Reshaping a minibinder against a Pedobacter DinB family protein

A tyrosine on one of the target's helices sits in the middle of this site, approached by two helices of a 68-residue minibinder. The target is a DinB family protein from Pedobacter, possibly just one domain of it.

Target sequence: MIDLVDELKKAYTGDAWHGNNTLSLLLTANPAKVFTHPIPNAHSIAELVLHLTAWTEEVVDRISGQGAKEPAKGDWPETKEMSESQWQSILEEFKTANDKLIELVNIFQPSQWSNDVKDERDRELGAGVNNAQLINGLIQHHAYHSGQIALLLKF

Starting binder: MTPYERFVRVMRRMGFPPPPEPEASPLDRIFAPAFLEFVREHGPFGELPAEAWDAMIDETRERLRALQ

That tyrosine is Tyr144. Structures and binding changes here all come from computer predictions, and nothing is measured. Each variant is built on and compared with the parent sequence, the best design so far. Mutations are always in the binder, and the residues they contact belong to the target.

Binder Phe7, in the first helix, rests against Tyr144. Is predicted binding increased, decreased or unchanged by p.Phe7Arg?

Prediction: Decreased. Arginine only grazes Tyr144, and binder Met11 loses His141. A flexible, charged side chain probably covers the tyrosine less well than a ring does.

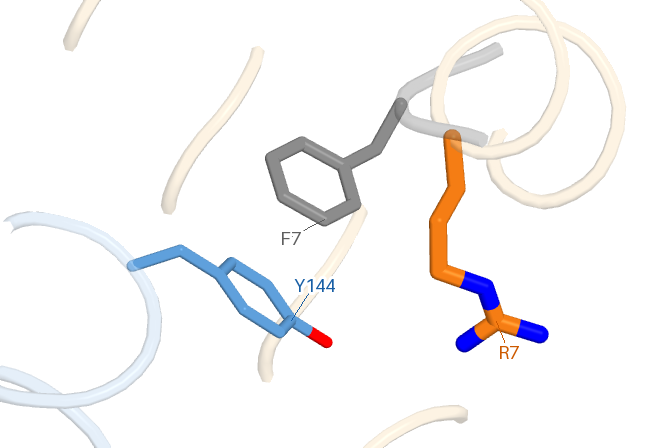
p.Phe7Arg beside target Tyr144, with the old side chain gray, the new one orange and target residues blue. The close-ups each come from a single predicted structure, whose polar contacts are dashed; some don't hold up in repeat predictions, and the text doesn't count them.

Binder Phe31, in the second helix, covers Tyr144, Gly147 and Gln148, while loop residue Phe45 lies against Ile2, Leu4, Glu7, Trp17, Asn136 and Ile139. Does the variant with p.Phe31Asn and p.Phe45Ala hold the target more tightly?

Prediction: Seemingly not; its grip loosens. Asn31 keeps only Tyr144, and Ala45 makes no lasting contact. Lost nonpolar packing is the likely cause, though the mutations cannot be judged separately.

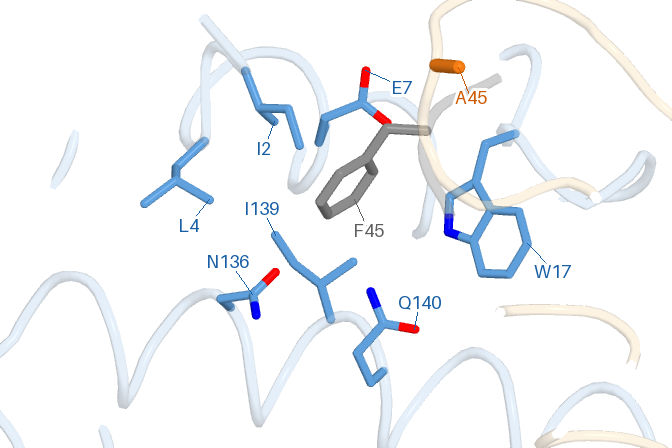
p.Phe45Ala with target Ile2, Leu4, Glu7, Trp17, Asn136 and Ile139.

Binder Met11, in the first helix, touches His141. Is p.Met11Phe a gain-of-affinity mutation?

Prediction: No, it reduces affinity. The ring reaches Gln140 and Tyr144 as well as His141, so the contacts do not explain the loss. Flexible methionine may simply fit better.

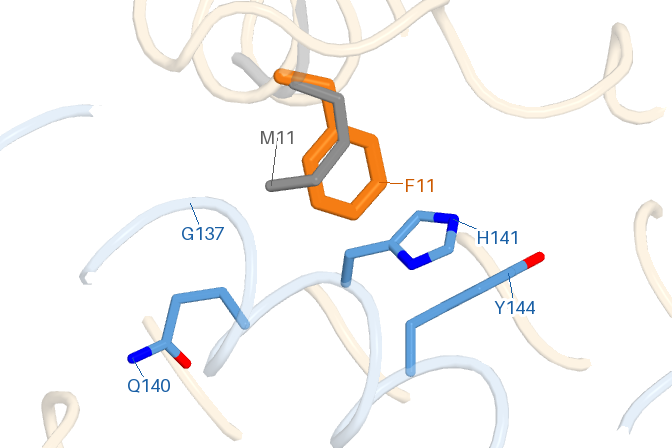
p.Met11Phe with target Gln140, His141 and Tyr144.

Binder Val10, in the first helix, has no regular contact with the target. Is the p.Val10Ser variant a weaker or stronger partner?

Prediction: Apparently neither. Serine also stays off the target, which probably explains the tolerance.

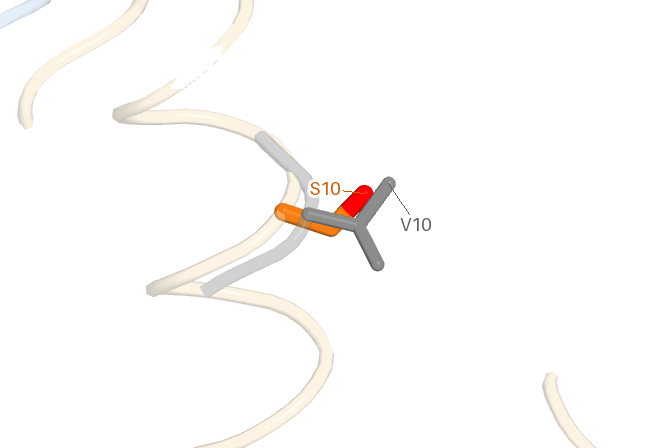
p.Val10Ser, with no target residue near enough to draw.

Binder Leu48, in the loop before the third helix, just brushes Trp17. Does the p.Leu48Arg variant lose or gain affinity?

Prediction: It gains affinity and becomes the parent sequence. Arginine lies against His18 and hydrogen-bonds to the backbone of Trp17 and His18. Its long side chain, rich in hydrogen-bond donors, plausibly suits this loop's carbonyls. Elsewhere, binder Arg61 gains backbone hydrogen bonds to Ala150 and Leu151, while binder Asp58 loses its salt bridge to Lys154.

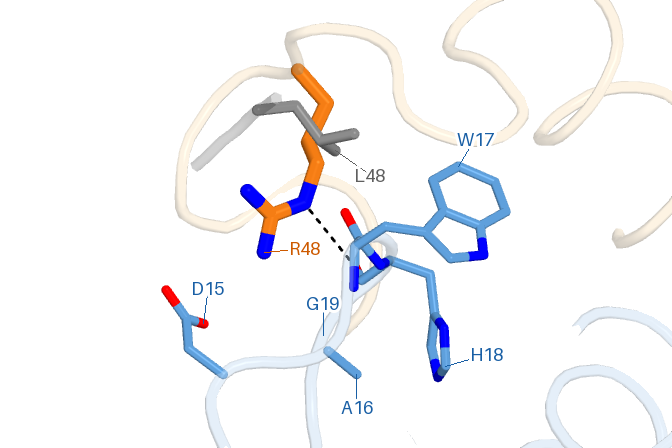
p.Leu48Arg beside target Asp15 to Gly19, with the old binder laid onto the new pose.

Binder Phe35, in the second helix, sits on Ala143 and Tyr144. Classify the predicted effect of p.Phe35Gln on binding.

Prediction: Greatly decreased. Glutamine keeps only Tyr144, binder Phe38 and Val39 both lose Trp17, and Phe38 also loses His18. The ring probably fills nonpolar space above the small alanine and supports neighboring contacts.

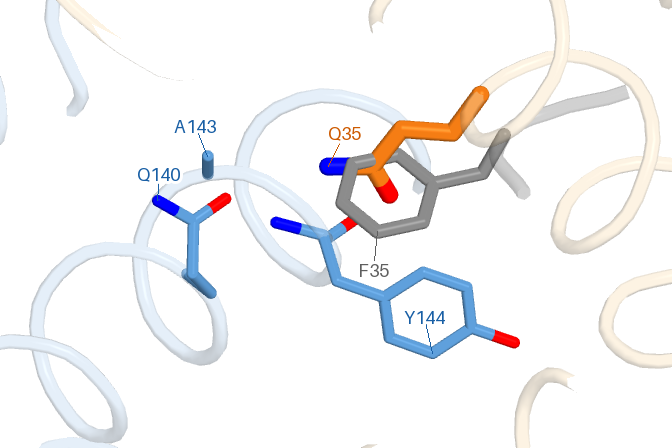
p.Phe35Gln with target Gln140, Ala143 and Tyr144.

Binder Asp54, in the third helix, skims Asn20. Does the p.Asp54Phe variant hold on more tightly?

Prediction: Seemingly not; its grip stays similar. The ring meets Gly19 and Asn20, but binder Val39 loses Trp17, Phe45 loses Leu4, and Arg48 trades its bond to Trp17 for contact with Asp15. Gains and losses may cancel.

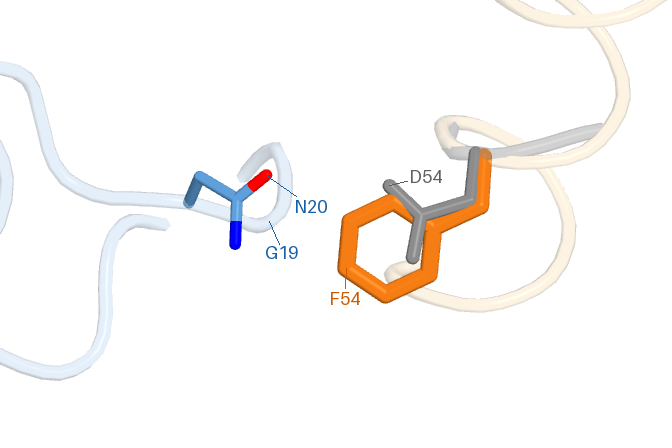
p.Asp54Phe with target Gly19 and Asn20.

Binder Arg13, in the first helix, hardly reaches Val129. Is p.Arg13Ser a gain-of-affinity mutation?

Prediction: No, affinity is about the same. Serine is equally marginal, suggesting that this position contributes little.

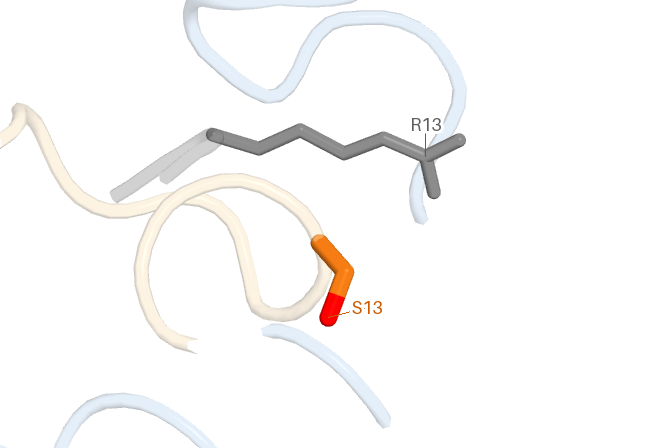
p.Arg13Ser, with the old binder laid onto the new pose and no target residue near enough to draw.

At the start of the binder's second helix, Pro26 touches Ile39, and Leu27 touches Ala42, Gln148, Leu151 and Leu152. Its terminal Gln68 grazes Pro38, Ile39, Pro40 and Phe155. Do p.Pro26Ile, p.Leu27Met and p.Gln68Met together make a weaker or stronger partner?

Prediction: Stronger, it appears, and all three pass into the parent sequence. Ile26 only brushes Ile39, Met27 exchanges Leu151 for Ile39, and Met68 settles on Ile39, Pro40 and Phe155. Pliable methionines may suit this nonpolar patch, but no single mutation can be credited. Binder Arg48 meanwhile gives up its bonds to Trp17 and His18 and meets Asp15.

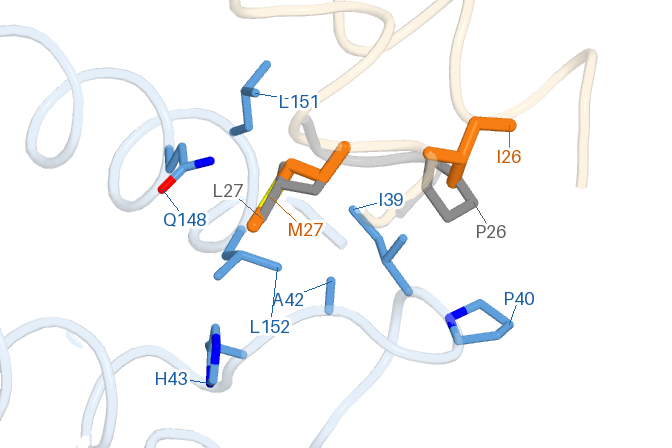
p.Leu27Met and p.Pro26Ile with target Ile39, Ala42, Gln148, Leu151 and Leu152.

Binder Phe31 now covers Tyr144, Gly147, Gln148 and Leu151, and Met68 rests on Ile39, Pro40 and Phe155. Does the variant with p.Phe31Leu and p.Met68Gln lose or gain affinity?

Prediction: Neither, so the parent sequence stays. Leu31 keeps the ring's contacts except Leu151, while Gln68 only skims Phe155. Leucine seems an adequate nonpolar substitute, and Met68 looks dispensable, unless opposing effects cancel.

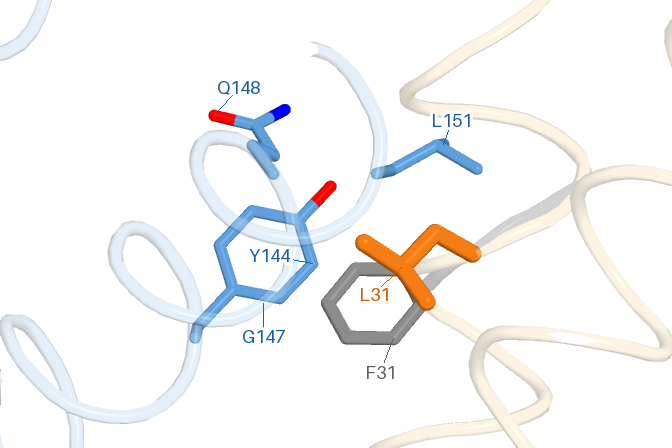
p.Phe31Leu with target Tyr144, Gly147, Gln148 and Leu151.

Binder Ala32, in the second helix, touches Tyr144. Classify the predicted effect of p.Ala32Leu on binding.

Prediction: Decreased. Leucine still touches Tyr144, and scattered contact changes elsewhere offer no clear explanation. The extra bulk may crowd the tyrosine.

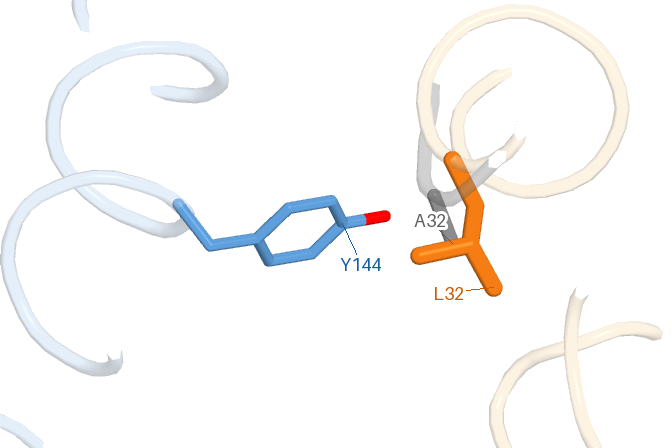
p.Ala32Leu beside target Tyr144.

Binder Phe45 lies among Ile2, Leu4, Glu7, Trp17, Asn136 and Ile139, and Arg61, in the third helix, rests on Lys154 and Phe155. Does the variant with p.Phe45Tyr and p.Arg61Leu hold on more tightly?

Prediction: Seemingly yes, and it becomes the parent sequence. Tyr45 keeps most of the ring's packing and hydrogen-bonds to Asn136 and Gln140. Leu61 retains both partners while removing a positive charge beside Lys154. Either change could help, and their effects are not separated.

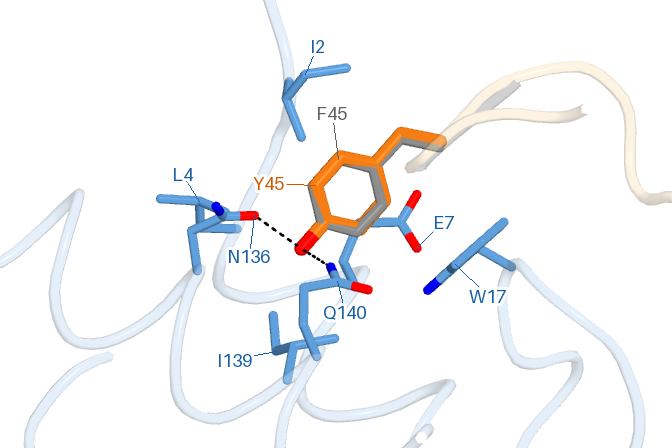
p.Phe45Tyr with target Ile2, Leu4, Glu7, Trp17, Asn136, Ile139 and Gln140.

Binder Asp28, in the second helix, hydrogen-bonds to Tyr144 and Gln148. Is p.Asp28Thr a gain-of-affinity mutation?

Prediction: No, it reduces affinity. Threonine scarcely touches either residue, and the hydrogen bonds vanish. It probably lacks the reach and accepting strength of a carboxylate.

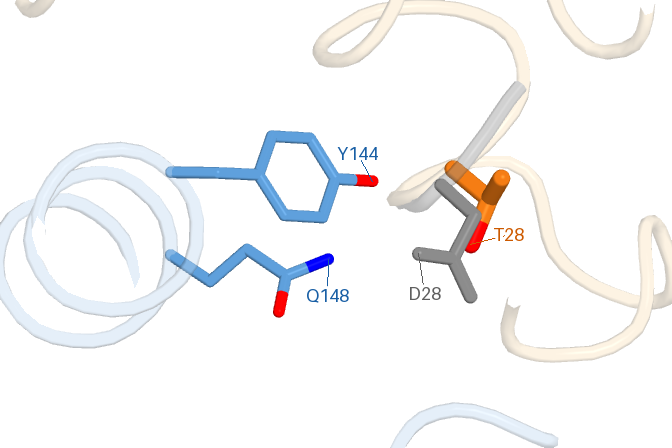
p.Asp28Thr with target Tyr144 and Gln148.

Binder Tyr45 spans the pocket around Trp17 and bonds to Asn136 and Gln140. Arg48 now lies on Asp15 and Gly19, bonding to the backbone of Ala16 and Gly19. Do p.Tyr45Asn and p.Arg48Gly make a weaker or stronger partner?

Prediction: Weaker, it appears. Asn45 touches only Glu7, Gly48 has no lasting contact, and binder Pro44 loses Trp17. Shortening both side chains probably loosens this loop, with each one's share unknown.

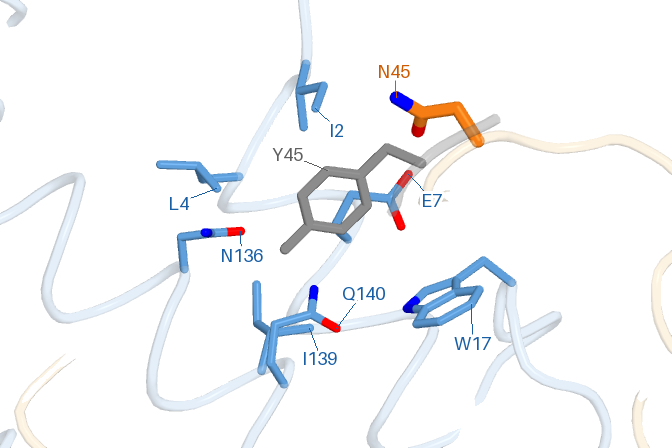
p.Tyr45Asn with target Ile2, Leu4, Glu7, Trp17, Asn136, Ile139 and Gln140.

Binder Phe16, in the loop after the first helix, nestles among Trp55, Val59, Leu134, Gly137, Leu138 and His141. Met27 touches Ile39, Ala42, Gln148 and Leu152. Does the variant with p.Phe16Tyr and p.Met27Arg lose or gain affinity?

Prediction: It loses a great deal of affinity, and the binder shifts position. Tyr16 touches only Gly137, Gln140 and His141, while Arg27 loses Leu152 and bonds to the backbone of His43. A hydroxyl and a charge may each be unwelcome in these largely nonpolar spots, but neither is tested alone.

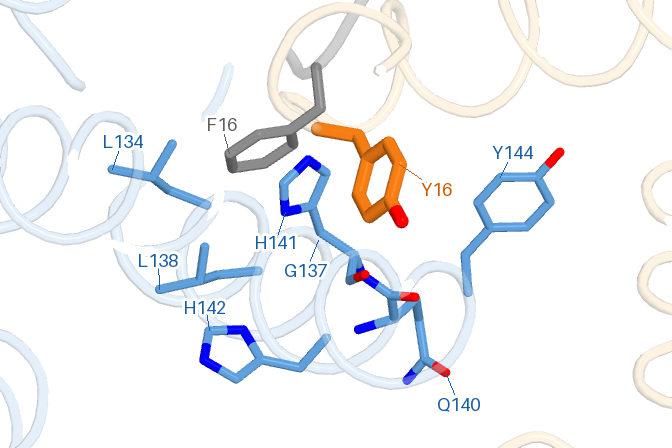
p.Phe16Tyr with target Leu134, Gly137, Leu138, Gln140 and His141.

In the binder's second loop, Tyr45 fills the pocket around Trp17, Arg48 bonds to Ala16 and Gly19, and Pro49 touches His18. Classify the predicted effect of p.Tyr45Gly, p.Arg48Ile and p.Pro49Arg together.

Prediction: Decreased. Gly45 just brushes Ile2 and Glu7, Ile48 touches Asp15 without hydrogen bonding, and Arg49 grazes Trp17. Lost packing and hydrogen bonds are likely causes, and the loop may also become floppier.

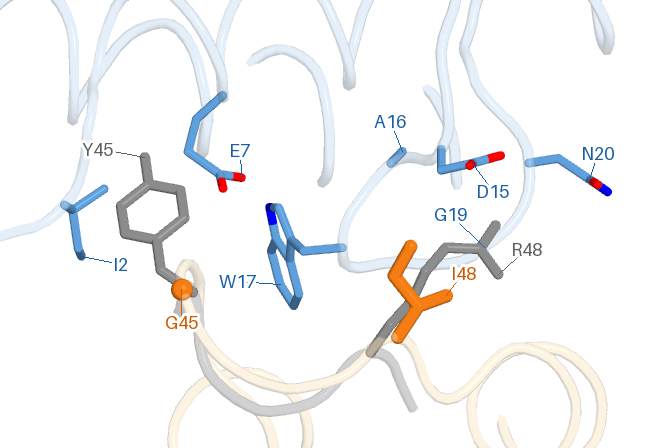
p.Tyr45Gly and p.Arg48Ile with target Ile2, Glu7, Asp15, Ala16, Trp17 and Gly19.

Binder Phe16 occupies the pocket by Trp55, Phe38 in the second helix rests on Trp17 and His18, and Leu61 touches Lys154 and Phe155. Does the variant with p.Phe16Gln, p.Phe38Tyr and p.Leu61Phe hold on more tightly?

Prediction: Seemingly not; its grip loosens. Gln16 loses Trp55, Val59 and Leu134. Tyr38 adds a hydrogen bond to the backbone of His18, and Phe61 keeps the same partners. The underfilled pocket is the likeliest cause, though it is not isolated.

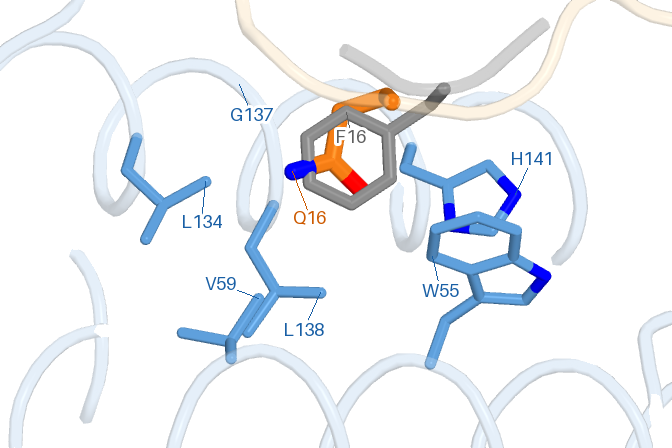
p.Phe16Gln with target Trp55, Val59, Leu134, Gly137, Leu138 and His141.

The best design carries p.Pro26Ile, p.Leu27Met, p.Phe45Tyr, p.Leu48Arg, p.Arg61Leu and p.Gln68Met. It is predicted to bind far better than the start, with a confidently modelled interface.

Final binder: MTPYERFVRVMRRMGFPPPPEPEASIMDRIFAPAFLEFVREHGPYGERPAEAWDAMIDETLERLRALM

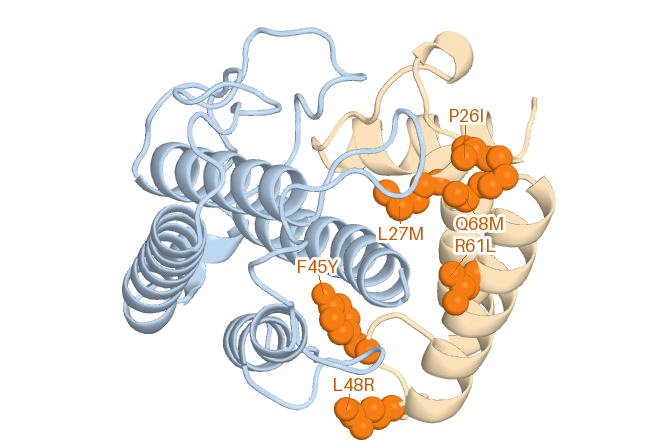
The final complex, with the target pale blue, the binder pale orange and side chains that differ from the start as orange spheres.

The predictions favor a binder that surrounds target Tyr144 with phenylalanines at positions 7 and 35, a small alanine at 32, a sizeable nonpolar side chain at 31 and a hydrogen-bonding aspartate at 28. They prefer methionine to phenylalanine at 11, and arginine to leucine at 48, where it can reach the target's loop backbone.

Combined mutations give less certain support to phenylalanine at binder position 16, in the Trp55 pocket, and an aromatic ring at 45, with tyrosine adding hydrogen bonds. The same goes for nonpolar side chains at 27 and 61, near target Leu152 and Phe155. Binder positions 10, 13 and 54 tolerate the changes tried. The predictions argue against putting polar groups into nonpolar pockets, stripping the large side chains from 45 and 48, and adding bulk at 11 or 32.